# Editing a minibinder against diadenosine tetraphosphate hydrolase

The target is diadenosine tetraphosphate hydrolase from Hymenobacter.

Target sequence: MRHGTVAQQTAYYALTTSNLLPLLQAYQPLLVGTVPIDLQQPGSDLDIVCAVYDLGAFEALVQAQFGHYPDFAVRRTERQGYPSIVVGFTLGEWPIELFGQPVPSAQQHGYRHLLIEHRLLTLGGAAFRARVHAQRAAGLKTEPAFATALGLAGDPYAALLALETCSDAELQTRYFPISTTE

Starting binder: MSEKQIKVSQYALFVFMNPFIDPSELDKDDPEYIEARKDLKELVEEAKEKGDYQQADYYQFQYDLLN

The two are predicted to dock like this:
Amino acid sequence: MRHGTVAQQTAYYALTTSNLLPLLQAYQPLLVGTVPIDLQQPGSDLDIVCAVYDLGAFEALVQAQFGHYPDFAVRRTERQGYPSIVVGFTLGEWPIELFGQPVPSAQQHGYRHLLIEHRLLTLGGAAFRARVHAQRAAGLKTEPAFATALGLAGDPYAALLALETCSDAELQTRYFPISTTE
Amino acid sequence: MSEKQIKVSQYALFVFMNPFIDPSELDKDDPEYIEARKDLKELVEEAKEKGDYQQADYYQFQYDLLN
């Protein structure tokens, strides 16, 4: 299949049977979390980050458009010093989480984590993927699972983000060295 | 209802779900692929004309995922 894993395909079909993405286009929606890197487990969410500069307008939109979906909930919070909004509901069999804050979506921590996680999985190959998956299966959240698999010290979310400035060559040498003779 | 009239092509939805796919794996002769690229370029231009450069950057990002 050229369109991703079975789980990614079922998420795709759930999204295409709704108007979620067309209705969110003004908010720069980006899929993050485990599905785009094929690390999802049973019960995993579809996590979507959005750039939301008017939280009131966004809340009104999601209430009007998605308020009738199962498990609908909206809450305000604060992340990275920004007023933020979290929206949850069920779409088909998929739990949906929308996260909005007044930051371009591609600059949000959720997306930056996704990018470094994908780079590490690419460099570390199937063996590293299996190590991360084992930590996830043991109950760790994604970023702690990556940090444990790499042996990173300190806060796993910050430690993982700190790697985004390393080149792929630096990451390869440091965490996925190729054995040499002698 | 007006928000339901905004069309998102099948290929734009696909790259949303698969942001790391190798674009060389896409069928570039598919009429839907060709239309998706055209639509995204038009959205970029429309956003720039309105001065909404953040939205233009977002549509450009989606366009780049198809290439």

Every structure and binding change here is a model's prediction, not a measurement.

## Round 1: F20D

Q: Could F20D weaken the interaction with the target?

A: Yes, weaker binding is predicted. In the parent (the best design so far), loop residue F20 rests against target I37, L114, L115 and H118. Aspartate probably suits this largely nonpolar patch poorly, though the variant cannot be placed reliably.

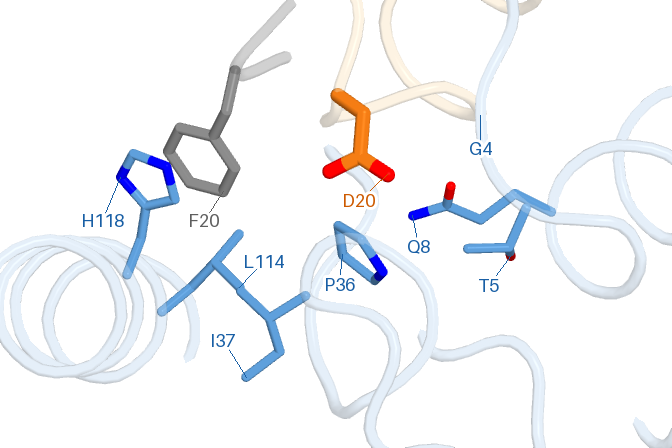
F20D overlaid on the parent's pose, with the old side chain gray, the new one orange and target residues, including I37, L114 and H118, blue. Here and below, any dashes link polar atoms that lie close in one sampled model; the text goes by what most predictions agree on, which may be fewer bonds.

## Round 2: I21W/Y59T

Q: Is the I21W/Y59T variant a stronger or weaker binder than the parent?

A: Weaker, as modelled. Binder I21, in a loop, grazes target R2, while Y59 in helix 3 grazes target Q25. One side chain grows and the other shrinks, but the new pose is uncertain, and these faint contacts do not explain the loss.

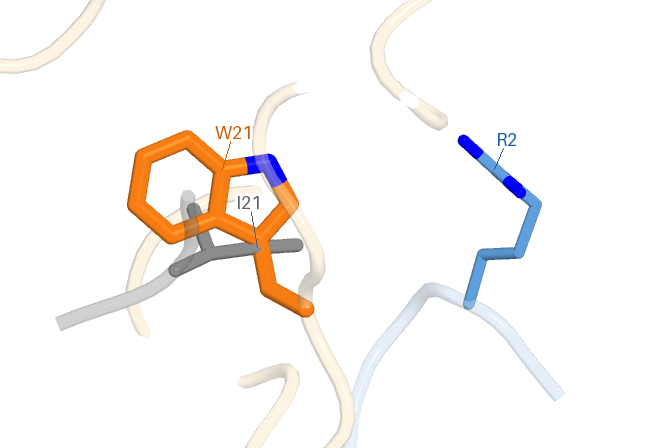
I21W on the parent's pose, beside target R2.

## Round 3: F20Q/F61W

Q: For binding to the target, is F20Q/F61W an upgrade or a downgrade?

A: A large predicted downgrade, with no dependable pose. Polar glutamine replaces the binder ring facing target I37 and L114, and bulkier tryptophan replaces the helix 3 ring lying on target L30. Either edit could disturb the packing.

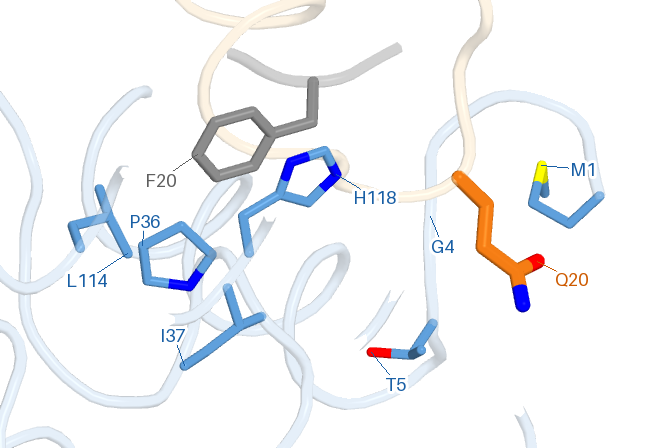
F20Q on the parent's pose, near target I37, L114 and H118.

## Round 4: K4S/Q62S

Q: Which direction does affinity move with K4S/Q62S?

A: Downward, by prediction. Binder K4 in helix 1 has no lasting contact, and Q62 in helix 3 only brushes target Q25. The variant's placement is unclear and the contacts offer no explanation, although serine's low helix propensity may matter.

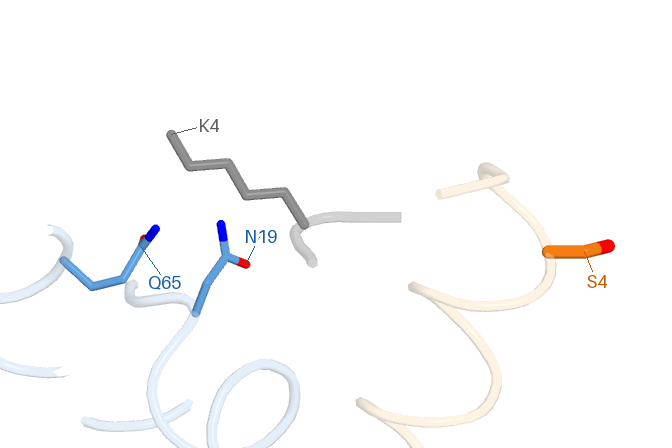
K4S on the parent's pose, with target N19 and Q65.

## Round 5: I6M/F20I

Q: Is it true that I6M/F20I would leave binding unaffected?

A: No, binding is expected to drop, and the pose becomes uncertain. Binder I6 in helix 1 has no consistent partner. Isoleucine keeps position 20 hydrophobic but may cover the target patch around I37 less well than a ring. Its effect cannot be separated from that of I6M.

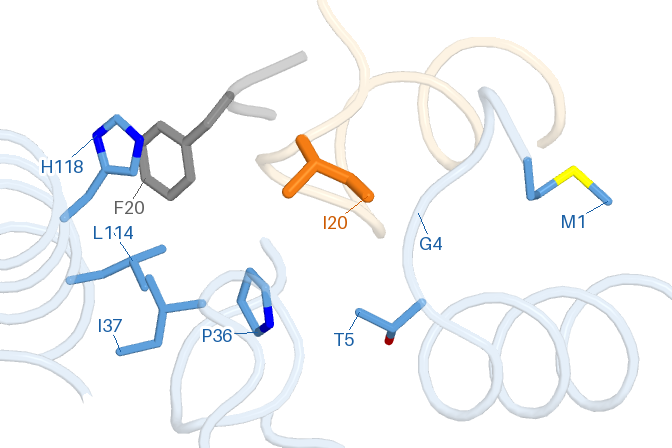
F20I on the parent's pose, near target P36, I37 and L114.

## Round 6: M17L

Q: In terms of binding, is M17L an improvement or a regression over the parent?

A: A predicted improvement, so M17L is carried forward. Binder M17 in helix 1 lies against target A11, Y12 and L31. Leucine keeps the first two, trades L31 for L15 and forms a hydrogen bond from its backbone to target Q8. Binder N18 also meets Q8, while binder L13 loses target L21. The branched, less flexible side chain may seat this end of the helix better.

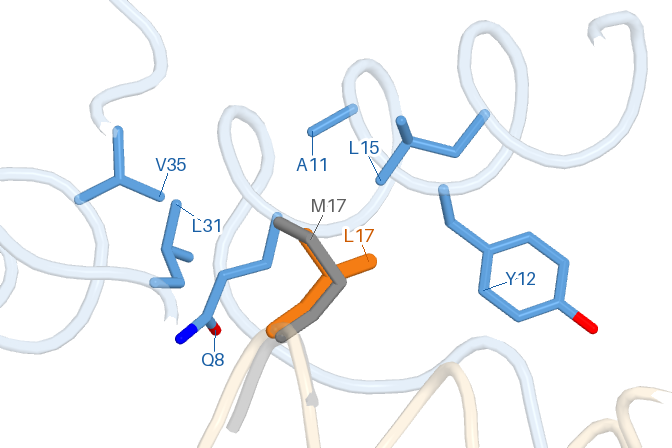
M17L among target Q8, A11, Y12, L15 and L31.

## Round 7: Y58K

Q: Could Y58K weaken the interaction with the target?

A: Yes, it is predicted to weaken it greatly. Binder Y58 in helix 3 covers target Q28, P29 and L30 and hydrogen-bonds to the P29 backbone. The variant has no reliable pose, plausibly because a flexible, charged lysine cannot supply that flat surface and positioned hydroxyl.

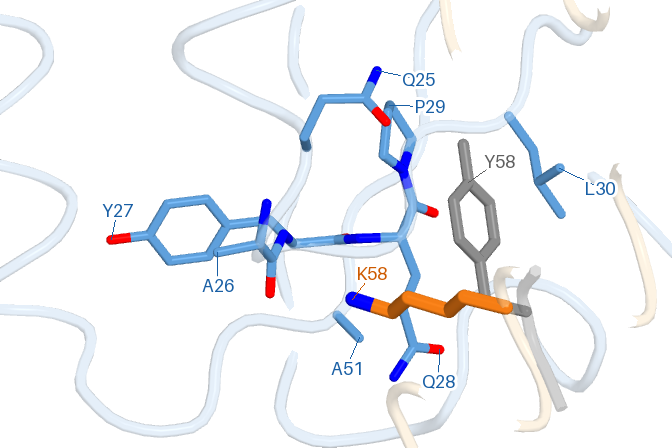
Y58K on the parent's pose, by target Q28, P29 and L30.

## Round 8: Y58W

Q: Is the Y58W variant a stronger or weaker binder than the parent?

A: Weaker, as computed. Tryptophan still covers target Q28, P29 and L30, but the hydrogen bond to P29 disappears, suggesting that tyrosine's hydroxyl matters. Other changes may contribute: binder L17 loses its bond to target Q8, and binder L13 trades target Y12 for L21.

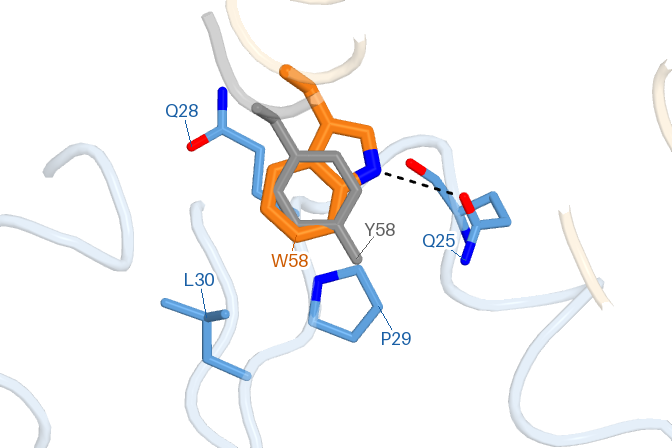
Y58W with target Q25, Q28, P29 and L30.

## Round 9: N18D

Q: For binding, is N18D an upgrade or a downgrade?

A: A steep downgrade in the prediction. Binder loop residue N18 leans on target Q8, whereas the aspartate variant cannot be positioned with confidence. The two side chains are similar in shape, so the added charge or the lost amide is the likely cause.

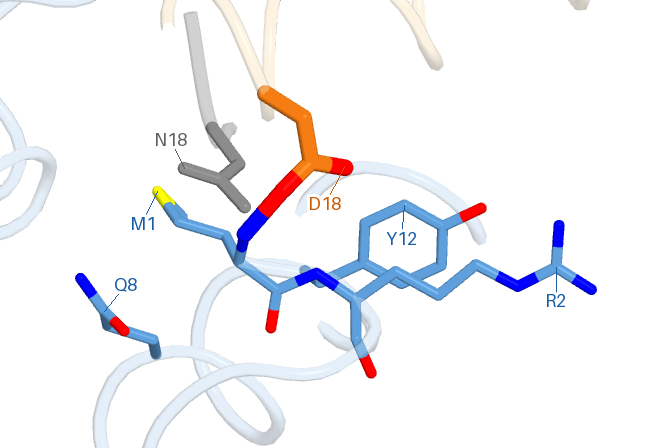
N18D near target M1, R2, Q8 and Y12.

## Round 10: F16A

Q: Which way does affinity move with F16A?

A: Upward, as modelled, and F16A joins the parent. Binder F16 in helix 1 contacts target L15, L21, P29, L30, L31 and I48, while alanine merely skims target P36. The binder shifts: its M1 reaches target N19, and its I6 and S9 replace V8 against target P22. Binder L17 gives up target L15 and the bond to Q8. Despite its extensive contacts, the large ring may have prevented a better overall fit.

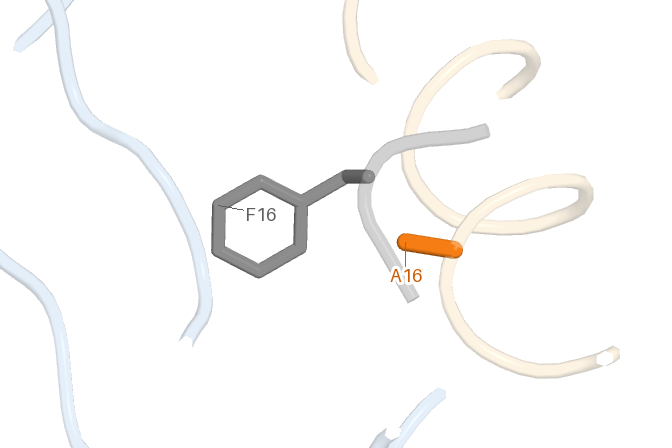
F16A with the old binder laid onto the new pose and no target residue close enough to draw.

## Round 11: E25L/Q55H

Q: Is it true that E25L/Q55H would leave binding unaffected?

A: No, predicted binding falls sharply, leaving no trustworthy pose. Binder loop residue E25 has no stable contact in the parent, but Q55 in helix 3 hydrogen-bonds to the backbone of target Q25. Histidine may miss that bond, though replacing a loop charge with leucine could also hurt.

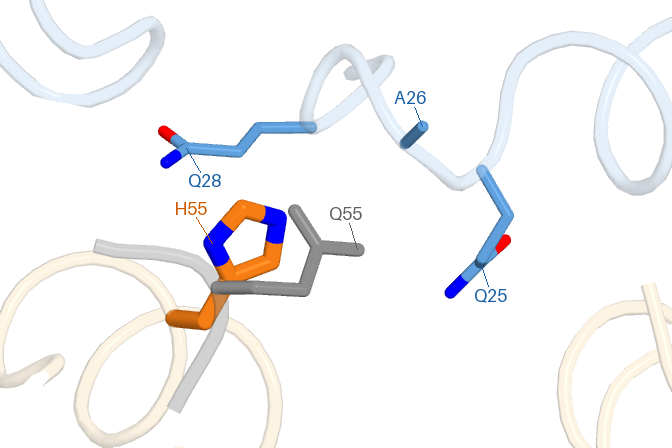
Q55H beside target Q25, A26 and Q28.

## Round 12: D30L

Q: In terms of binding, is D30L an improvement or a regression?

A: A large computed regression. Binder loop residue D30 lightly touches target M1, and leucine finds no regular partner. Binder F20 gains contact with target I37, and binder Y59 bonds to target Q25, so the contacts do not explain the result. Perhaps aspartate supports the loop's shape.

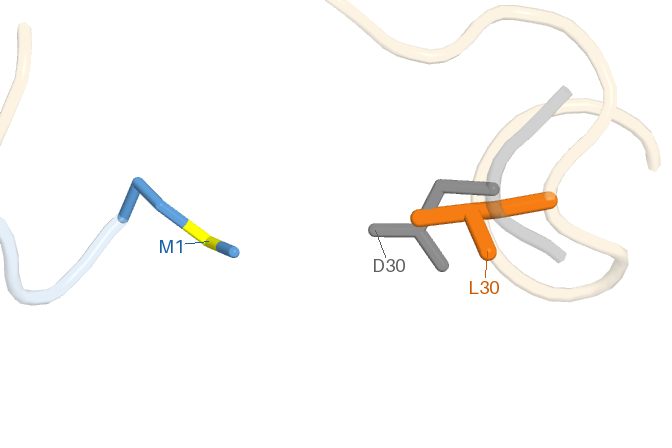
D30L near target M1.

## Round 13: F61R

Q: Could F61R weaken the interaction with the target?

A: Yes, much weaker binding is expected. Binder F61 in helix 3 now nestles against target L30, A106 and Y111, of which arginine keeps only A106. The pose moves, bringing binder F20 onto target L114 and L115 but pulling binder M1 and I6 off target N19 and P22. The site around L30 appears to prefer a nonpolar ring to a charge.

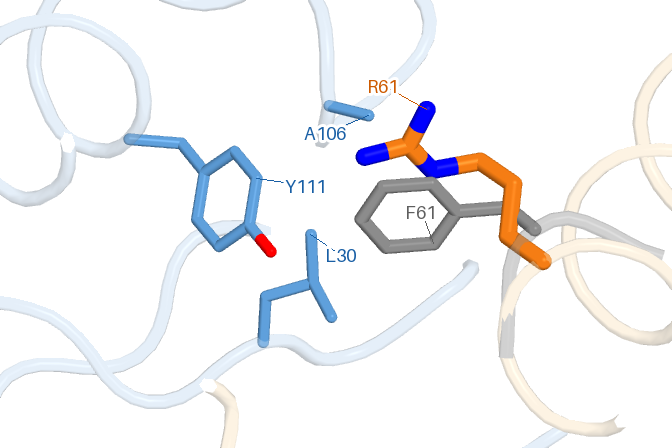
F61R with target L30, A106 and Y111.

## Round 14: Q10N

Q: Is the Q10N variant a stronger or weaker binder than the parent?

A: Stronger, by prediction, so Q10N is kept. This helix 1 position touches target T16 both before and after. The shorter amide may fit more neatly, but the unchanged contacts give no clear reason.

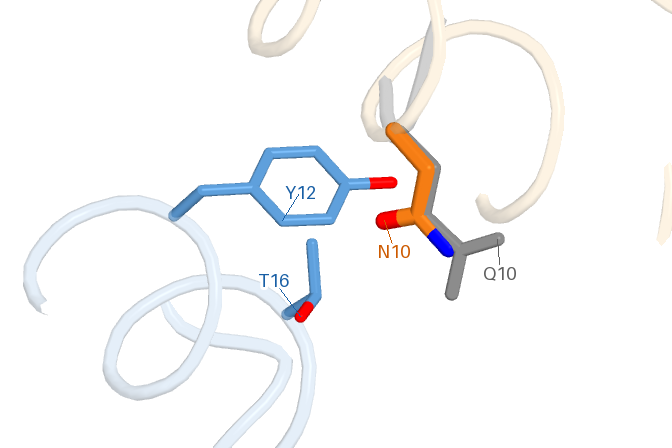
Q10N beside target Y12 and T16.

## Round 15: A12M/I21M

Q: For binding, is A12M/I21M an upgrade or a downgrade?

A: A predicted upgrade, and both edits are kept. Neither binder position 12 in helix 1 nor loop position 21 holds a contact with the target, before or after. An effect within the binder is possible, and neither edit can be credited alone.

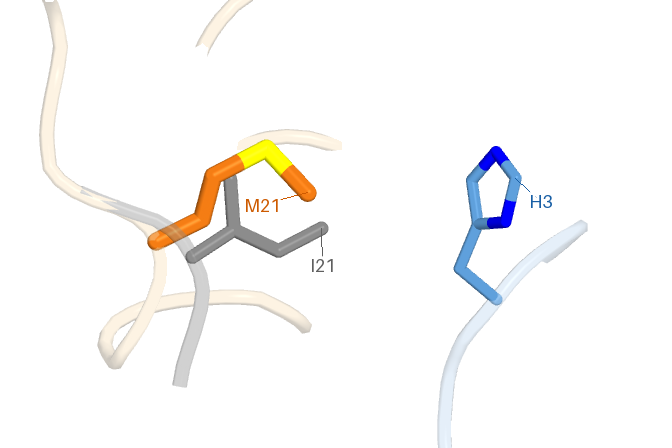
I21M near target H3.

## What the target wants from a binder

The best design carries Q10N/A12M/F16A/M17L/I21M. It ranks far above the start in predicted binding, with a confidently modelled interface.

Final binder: MSEKQIKVSNYMLFVALNPFMDPSELDKDDPEYIEARKDLKELVEEAKEKGDYQQADYYQFQYDLLN

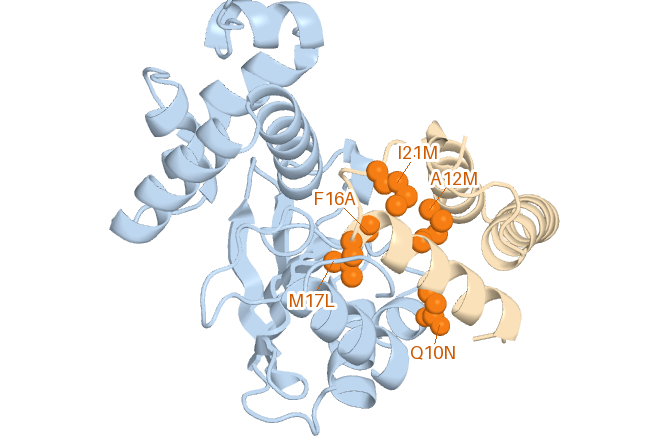
The final complex, with the target pale blue, the binder pale orange and side chains that differ from the start as orange spheres.

Along binder helix 1, the predictions favor moderately sized nonpolar side chains. L13 meets target Y12, L15 and L21, and L17 meets target Q8, Y12, L31 and V35. Alanine is preferred to phenylalanine at 16, in a pose that sets binder M1, I6 and S9 against target P22. Asparagine is favored at 10 and in the following loop at 18, next to where binder P19 engages target P36 and H118.

On helix 3, they favor tyrosine at 58, which combines packing with a hydrogen bond to the target P29 backbone, and phenylalanine at 61, against target L30, A106 and Y111. Binder Q55 bonds to the target Q25 backbone and is probably worth keeping, though it is never edited alone.

The predictions disfavor the charged replacements N18D, F20D, Y58K and F61R, as well as Y58W and D30L. Every variant replacing binder F20 fares worse, although that ring is not among the final contacts. Contacts alone are therefore an incomplete guide: a well-packed side chain can be worth trimming, while one at the margin can be costly to replace.